Interviewer: Which surface of the target does the binder cover?

Designer: Mostly exposed β-strands on a Big-1 domain-containing protein from Enterobacteriaceae, where greasy side chains lie among polar ones. Every structure and outcome here is a prediction, untested by experiment.

Interviewer: The target is MQSIGYTPIQERANVGTQEINCIDFCVKEGDTPVGGLTLSFLCNGHARLSHTTQVTDKQGIARVYLASETKEDVSIKAFYYDRGELNFQYAIVNFI

The starting antibody Fv is VH: QVQLQQSGAELVKPGASVKLSCKASGYTFTLDIVNWVRQRPEQGLEWIGWIFTPTGGTQYNEKFKGKATLTTDTSSSTAYMQLSRLTSEDSAVYFCAREDISTDDYYWGQGTLVTVSA VL: DIVMTQSPATLSVTPGDRVSLSCRASQSVGNLLHWYQQKSHESPRLLIKYASRLASGIPSRFSGSGSGSDFTLSINSVEPEDVGVYYCQNIYTSRLTFGAGTKLELK

This is the structural model for those sequences.
């Protein structure tokens, strides 16, 4: 079974800037990275995502950037298919 | 105020199928995940599965694969769960819970009682 | 699947008490855990999102803490209306799982 984890570069972010928070979504099957997997992203609130899709690299990492002009908690869902079955993983970023 | 309205109680015989519904009222969902949860008498909550309404993509608890089938009708803001080949072990209250992805709001329906009796 | 273990199974309290309910996951789930309340003959309602975020419309006497595999739901001054069963739910994987619940009752 593939499992997905995330590693936020910055759990908190400043509103009203051009600065970009980065979230790494790491996909593994056991301890083995899964490269070449397409992730699709959706989020709540007023946040803007750098990409609606990304493909995991050879380390199993798909990176997406986000920004918001509003102080808010932004939840991001990363969707992917595992052997034909839809899966997702949450990530949370607090814009302060 | 947003309300989720589930279909009425069902009394059915073993081997039958039922189709339960979960409809939003007072608000239209456009982008959501609908979860279904079973609660047997005097027991806890069991996750059955979810459906992602924009694509119809689903995930099921292995225990319910082949038992439950999730569908949605986005034009009516209604999610459905069909339960097949019912046995007395399927007698329970069935809840829907909808998460609106764009607002991060989360709503539960009132539950539907299904009774399977010989 | 991730197993969620809640303790105690039942907690008897007096109004005004500060109480804590425990939830342990069989593996780390980060902060990806929700708490629900279910009163007798009612549907569950979301209390706490993402381990510590209070859900909309929930009284401030409720709070959540913890991360990784150990989580706590706290009620800083129990009200009689808080009687019910409290469930934690892992949302770390798309295959969701609930704990068995902690029943909160009045002495």
């Amino acid at each position: 079974m593939q499992s997905i984890g995330y590693t936020p570069i910055q759990e908190r972010a400043n509103v009203g800037t051009q600065e970009i928070n980065c979230i790494d979504f790491c996909v593994k099957e056991g301890d083995t990275p899964v490269g070449g997997l397409t992730l699709s992203f959706l989020c709540n609130g007023h946040a803007r995502l750098s990409h609606t899709t990304q493909v995991t690299d050879k380390q199993g990492i798909a990176r997406v950037y986000l920004a918001s002009e509003t102080k808010e908690d932004v939840s991001i869902k990363a969707f992917y298919y595992d052997r034909g079955e839809l899966n997702f993983q949450y990530a949370i970023v607090n814009f302060i | 105020q947003v309300q989720l309205q589930q279909s009425g109680a069902e009394l059915v015989k073993p081997g039958a199928s039922v189709k339960l519904s979960c409809k939003a009222s007072g608000y239209t969902f456009t982008l959501d995940i609908v979860n279904w949860v079973r609660q047997r008498p005097e027991q806890g909550l069991e996750w059955i599965g979810w459906i992602f309404t924009p694509t119809g993509g689903t995930q099921y608890n292995e225990k319910f694969k082949g038992k439950a089938t999730l569908t949605t009708d986005t034009s009516s803001s209604t999610a459905y769960m069909q339960l097949s080949r019912l046995t007395s072990e399927d007698s329970a209250v069935y809840f829907c819970a909808r998460e609106d992805i764009s607002t991060d709001d989360y709503y539960w329906g009132q539950g539907t009682l299904v009774t399977v009796s010989a | 699947d991730i197993v969620m273990t809640q303790s105690p199974a039942t907690l008897s309290v007096t109004p005004g008490d500060r109480v804590s309910l425990s939830c342990r996951a069989s593996q780390s789930v980060g902060n990806l855990l929700h708490w629900y309340q279910q009163k007798s003959h009612e549907s569950p309602r979301l209390l706490i999102k993402y381990a510590s975020r209070l859900a909309s419309g929930i009284p401030s006497r409720f709070s959540g803490s913890g991360s990784g595999s150990d989580f706590t739901l706290s009620i800083n001054s129990v009200e009689p209306e808080d009687v019910g069963v409290y469930y934690c739910q892992n949302i770390y994987t798309s295959r969701l799982t609930f704990g068995a619940g902690t029943k909160l009752e009045l002495k």

How are residues labelled?

Designer: Sequentially along each chain. HC and LC mark the binder's heavy and light chains, and unprefixed residues are the target's. Each candidate is compared with the incumbent, the best design so far.

Interviewer: Characterise the effect of HC Gly57Tyr with LC Leu32Phe, LC Tyr50Phe and LC Ser94Leu.

Designer: Predicted binding suffers badly, and no reliable pose emerges. LC Leu32 and LC Tyr50 normally rest against Tyr90, while LC Ser94 hydrogen-bonds to Asn87. Leucine cannot make that side-chain bond, but any of the swaps could be responsible.

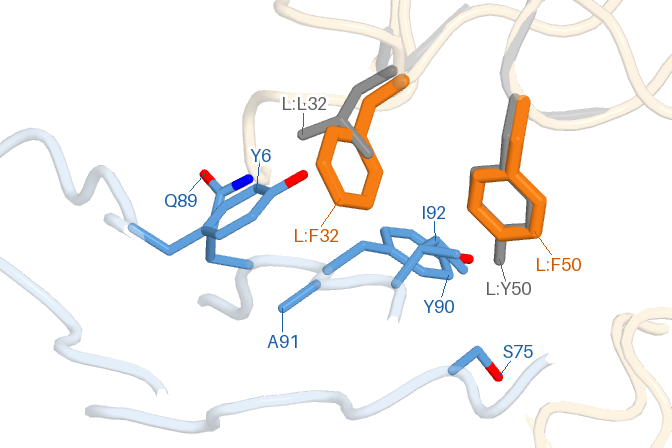
LC Leu32Phe and LC Tyr50Phe overlaid on the incumbent's pose near Tyr6, Tyr90 and Ile92, with old side chains gray, new ones orange and target residues blue. Here and below, any dashes link polar atoms that lie close in one sampled model; only those that persist from model to model count as bonds in the text.

Interviewer: Is the binder improved by HC Ile33Leu with HC Phe52Leu?

Designer: It appears not; predicted binding hardly changes. The leucines give up Lys77 and Leu42, and HC Glu99 stops packing on Tyr90. Contact with Phe79, Leu86 and Phe88 survives, which may be enough.

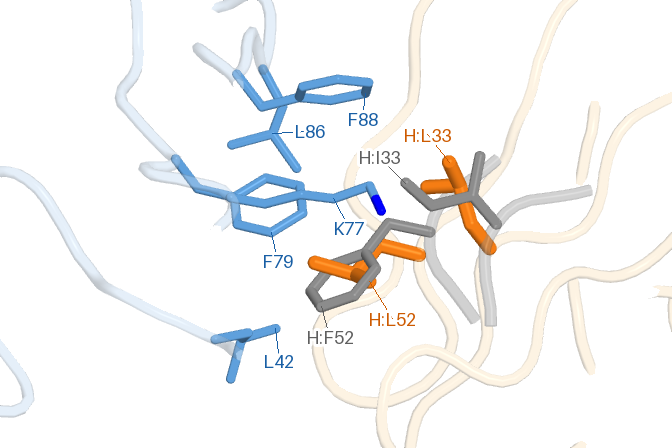
HC Ile33Leu and HC Phe52Leu near Phe79, Leu86 and Phe88.

Interviewer: A colleague thinks LC Tyr92Glu binds more poorly. Is that so?

Designer: The prediction agrees, by a wide margin, and offers no dependable pose. This CDR-L3 tyrosine bonds to Gln89 through its backbone, which glutamate shares, so that contact doesn't explain it. Perhaps negative charge is unwelcome here.

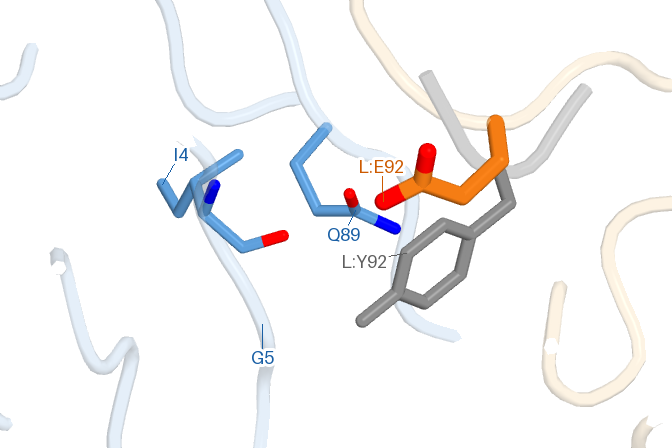
LC Tyr92Glu overlaid on the incumbent's pose beside Gln89.

Interviewer: Would LC Tyr92Asn bind any differently?

Designer: Yes, it is predicted to bind more strongly, and it becomes the incumbent. A side-chain hydrogen bond to Gln89 replaces the backbone one. A short, neutral amide plausibly suits the glutamine, since both can donate and accept.

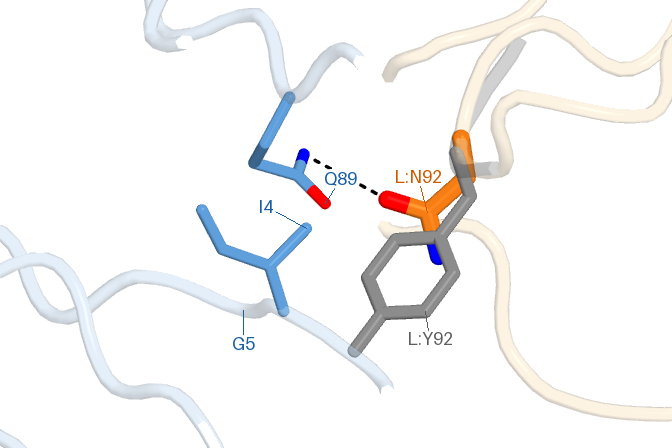
LC Tyr92Asn beside Ile4, Gly5 and Gln89.

Interviewer: What is the effect of HC Thr55Asp, HC Asp104Asn, LC Leu32Val and LC Ser94Val?

Designer: Predicted binding falls sharply, leaving the pose uncertain. HC Asp104 gives up the charge that pairs with Lys77, and LC Ser94 its hydroxyl at Asn87. HC Thr55's bond to Tyr81 and LC Leu32's packing are also at risk, so blame is unclear.

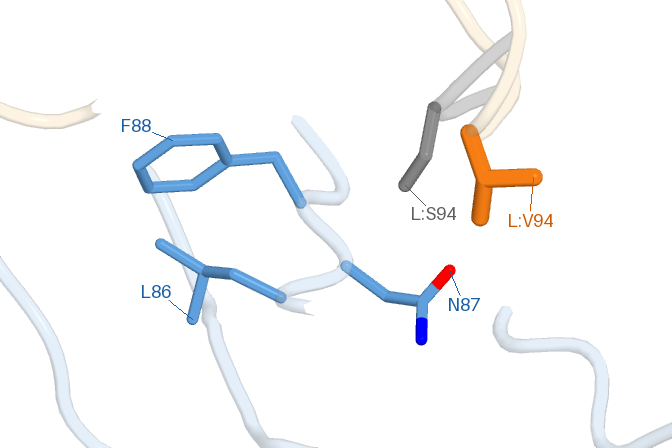
LC Ser94Val overlaid on the incumbent's pose beside Asn87 and Phe88.

Interviewer: Do HC Ile33Phe, HC Glu99Lys, HC Ser102Tyr and LC Asn92Thr improve it?

Designer: It appears not; modelled binding is far worse, with no settled pose. HC Glu99 in CDR-H3 hydrogen-bonds to Tyr90, and a lysine there might repel nearby Lys77. The new rings could also crowd Phe88 and Gly45, and the amide facing Gln89 is gone.

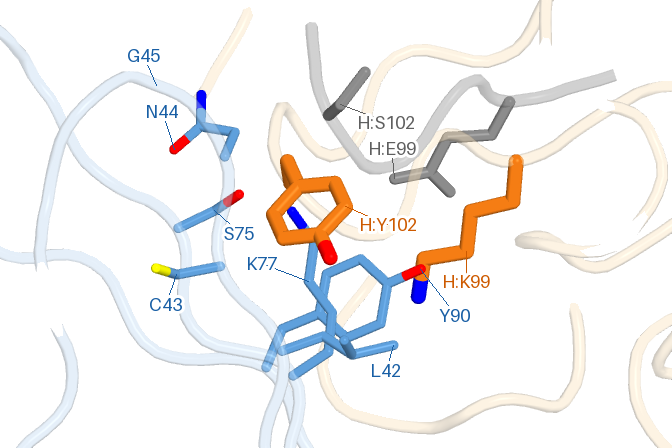
HC Glu99Lys and HC Ser102Tyr overlaid on the incumbent's pose near Gly45, Lys77 and Tyr90.

Interviewer: My colleague expects LC Arg95His to bind more poorly. Do you?

Designer: Yes, much more poorly in the prediction, which finds no trustworthy pose. The arginine forms a salt bridge with Glu85. Histidine is shorter and mostly uncharged, so it probably cannot stand in.

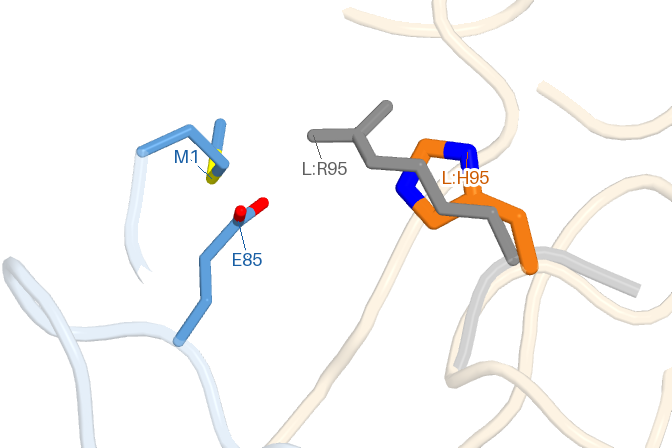
LC Arg95His overlaid on the incumbent's pose near Met1 and Glu85.

Interviewer: Would HC Phe52Leu, HC Gly57Asp, HC Thr58Val and LC Tyr50Ile change binding?

Designer: Yes, it is predicted to be far weaker. HC Asp57 gains a hydrogen bond to Tyr81, and LC Ile50 still touches Ile92. But HC Leu52 keeps only Phe79, and HC position 58 loses its backbone bond to Leu86. Valine has the same backbone, so CDR-H2 may have shifted.

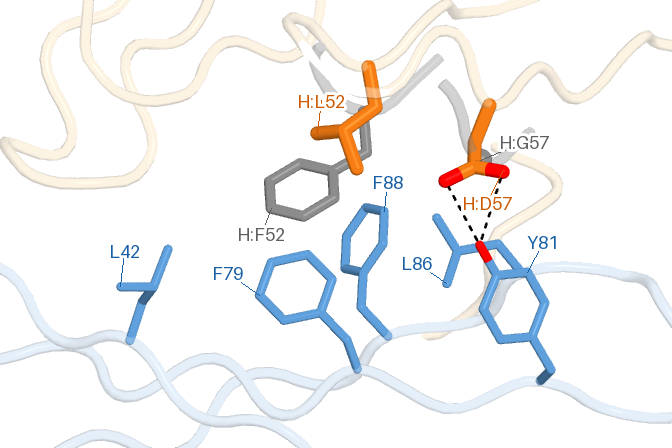
HC Phe52Leu and HC Gly57Asp near Phe79, Tyr81 and Leu86.

Interviewer: Characterise HC Leu31Phe with HC Thr55Val.

Designer: Predicted binding suffers. The CDR-H1 phenylalanine reaches Leu42, where the leucine has no lasting contact. The valine, lacking a hydroxyl, forfeits threonine's bond to Tyr81 and only grazes that ring and Leu86.

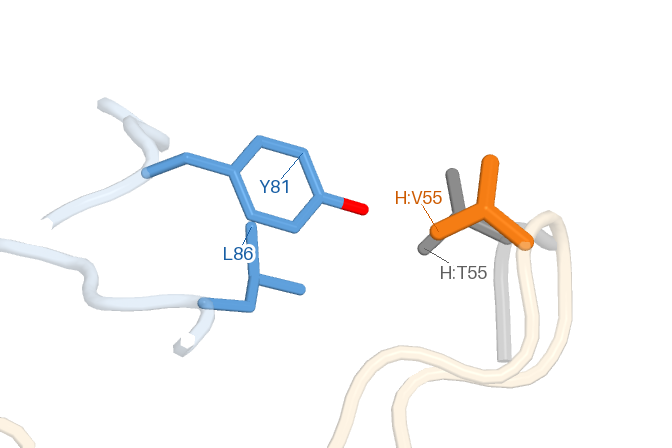
HC Thr55Val beside Tyr81 and Leu86.

Interviewer: Is HC Pro54Leu an improvement?

Designer: It appears not; computed binding stays about level. Neither side chain at this CDR-H2 position holds a contact with the target. LC Asn31 gains a bond to Tyr6, without evident benefit, and the proline stays.

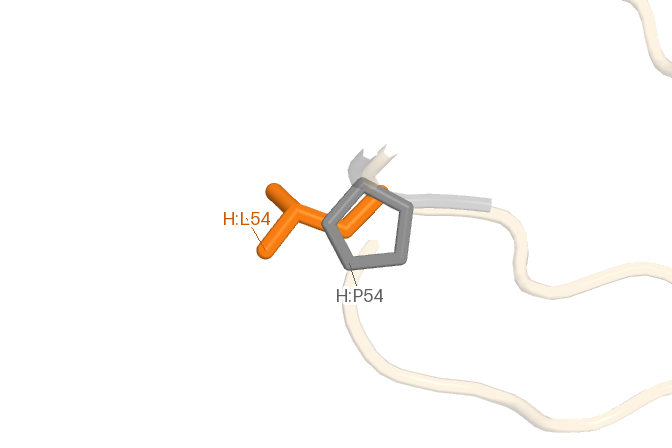
HC Pro54Leu, with no target residue close enough to draw.

Interviewer: Is my colleague right that HC Gln59Glu with HC Ser102Asn binds more poorly?

Designer: Yes, the predicted loss is large and the pose unresolved. HC Gln59 lies against Glu85 and bonds to Asn87 and the Leu86 backbone. Glutamate cannot donate hydrogen bonds and could repel Glu85, although the other swap might disturb the backbone bond to Gly45.

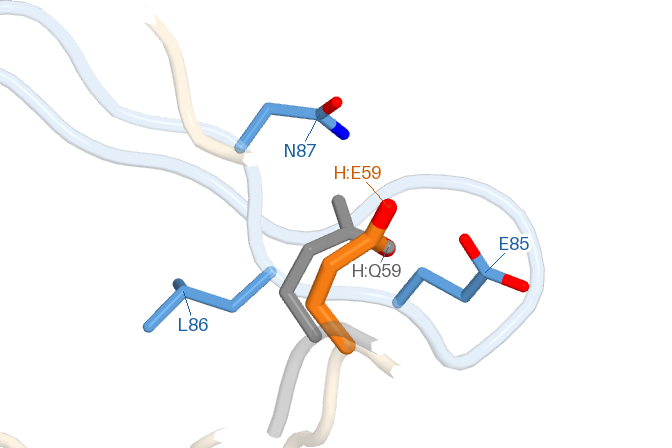
HC Gln59Glu beside Glu85, Leu86 and Asn87.

Interviewer: Would HC Leu31Phe alone make a difference?

Designer: Yes, predicted binding is weaker. The ring again gains Leu42, so the contacts don't explain the decline. It does show that the earlier pair's setback need not come from HC Thr55Val.

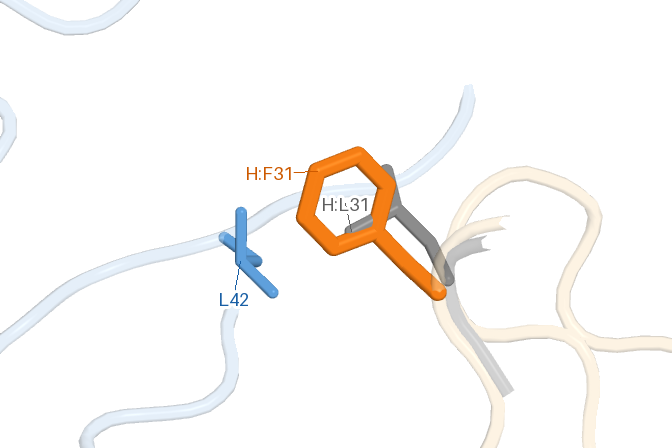
HC Leu31Phe beside Leu42.

Interviewer: What is the effect of HC Ile33Met, HC Phe52Leu, HC Thr53Val and HC Ser102Lys?

Designer: Predicted binding improves, and all four pass into the incumbent. The methionine adds Phe79 to its Phe88 contact, while HC Leu52 keeps Phe79 and Leu86 but releases Leu42 and Phe88. HC Lys102 preserves the backbone bond to Gly45, HC Val53 makes no stable contact, and LC Leu32 gains Ile92. Flexible methionine may fit the aromatic patch better, but no swap is isolated.

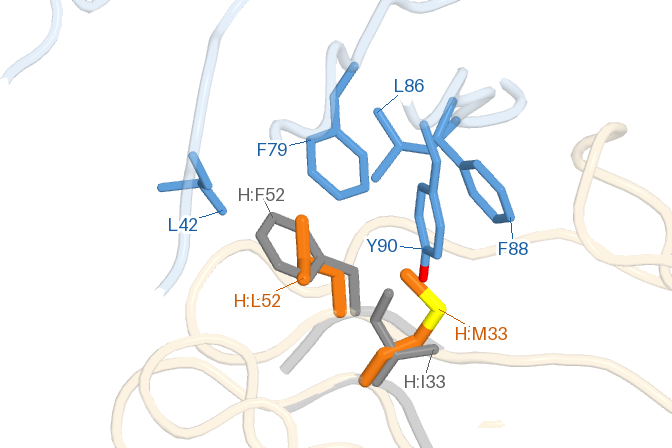
HC Ile33Met and HC Phe52Leu near Phe79, Leu86 and Phe88.

Interviewer: Does LC Ser94Tyr improve it?

Designer: It appears not; predicted binding drops steeply, with no convincing pose. The serine bonds to Asn87 and the Phe88 backbone. Tyrosine's hydroxyl sits much farther out, so this spot probably needs something both small and polar, consistent with the leucine and valine candidates.

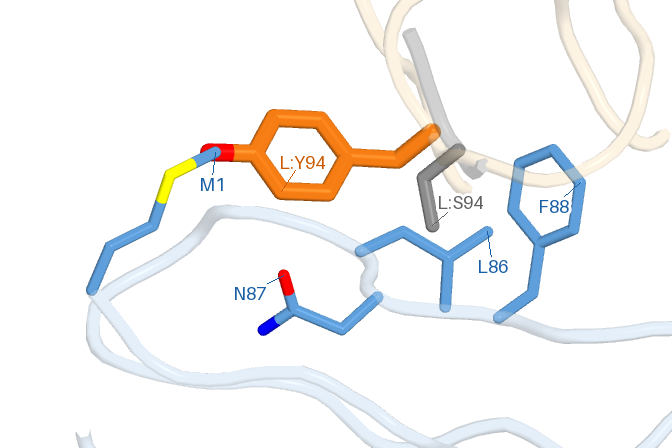
LC Ser94Tyr beside Leu86, Asn87 and Phe88.

Interviewer: My colleague suspects HC Lys102Ser with HC Asp104Thr binds more poorly. True?

Designer: Yes, far more poorly as modelled, and without a clear pose. Serine bonds to Gly45 in earlier incumbents, so suspicion falls on losing HC Asp104, which lies against Asn44. The pair cannot prove that.

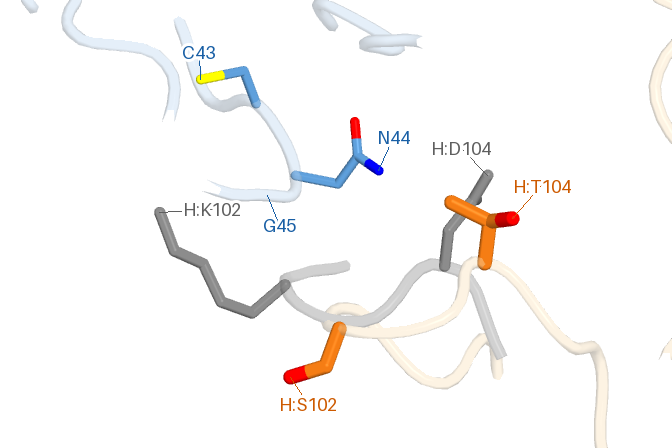
HC Lys102Ser and HC Asp104Thr overlaid on the incumbent's pose near Asn44 and Gly45.

Interviewer: Would HC Leu31Phe with HC Thr55Val bind differently from the present incumbent?

Designer: Yes, more strongly in this prediction, and both are kept. HC Leu31 already touches Leu42 here, as does its replacement. HC Thr55 now merely brushes Tyr81, so valine sacrifices no hydrogen bond. The intervening swaps may make the pair more suitable, though contacts don't explain the gain.

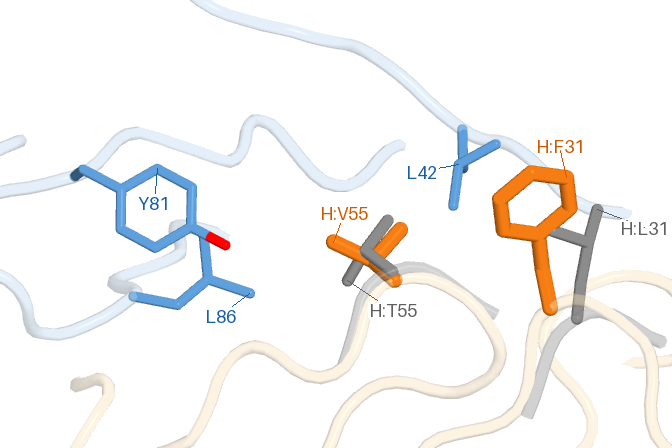
HC Leu31Phe and HC Thr55Val near Leu42, Tyr81 and Leu86.

Interviewer: Characterise HC Glu99Asp, HC Ile101Ser, LC Arg53Glu and LC Asn92Leu.

Designer: Predicted binding suffers heavily. The shorter HC Asp99 loses the Lys77 salt bridge and Tyr90 bond, and HC Ser101 loses packing on Leu42 and Lys77. LC Glu53 abandons the Asp73 salt bridge, and LC Leu92 the Gln89 bond. New bonds to Cys43 and Asn44 apparently cannot compensate.

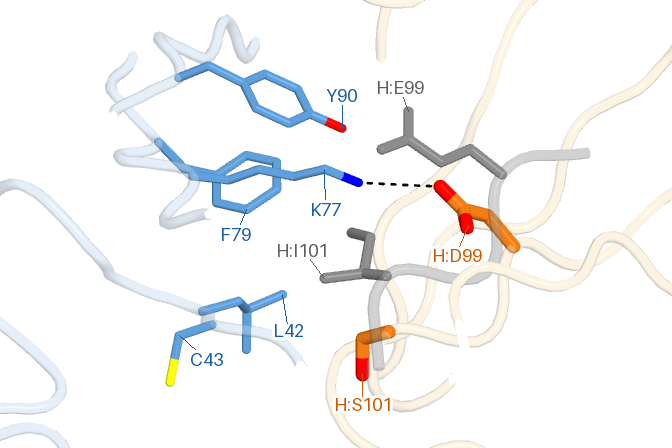
HC Glu99Asp and HC Ile101Ser near Leu42, Lys77 and Tyr90.

Interviewer: Which design is best overall?

Designer: The one carrying LC Tyr92Asn with HC Leu31Phe, Ile33Met, Phe52Leu, Thr53Val, Thr55Val and Ser102Lys. It is predicted to bind far better than the start, with a well-defined interface.

Its sequence is VH: QVQLQQSGAELVKPGASVKLSCKASGYTFTFDMVNWVRQRPEQGLEWIGWILVPVGGTQYNEKFKGKATLTTDTSSSTAYMQLSRLTSEDSAVYFCAREDIKTDDYYWGQGTLVTVSA VL: DIVMTQSPATLSVTPGDRVSLSCRASQSVGNLLHWYQQKSHESPRLLIKYASRLASGIPSRFSGSGSGSDFTLSINSVEPEDVGVYYCQNINTSRLTFGAGTKLELK

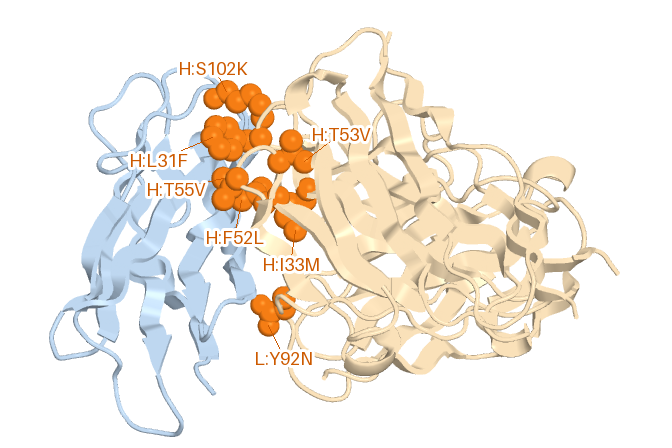
The final complex, target pale blue and binder pale orange, with changed side chains as orange spheres.

Interviewer: What does this target want from a binder?

Designer: The predictions favor hydrophobic cover for Leu42, Phe79, Leu86 and Phe88, from HC Phe31, Met33, Trp50, Leu52 and Ile101. LC Leu32 and LC Tyr50 do the same for Tyr90 and Ile92.

Around these, they favor matched charges: HC Glu99 for Lys77, LC Arg53 for Asp73, and LC Arg95 and HC Lys65 for Glu85. They also favor neutral hydrogen-bonding groups at HC Gln59, LC Asn92 and LC Ser94, and intact backbone bonds to Gly45 and Leu86.

The clearest things to avoid are glutamate at LC 92, bulk at LC 94 and losing the arginine at LC 95. Changing HC Gln59 or HC Asp104 looks risky too, though that evidence comes from combined swaps. Extra contact alone is no guarantee, and the same swaps can hurt in one background and help in another.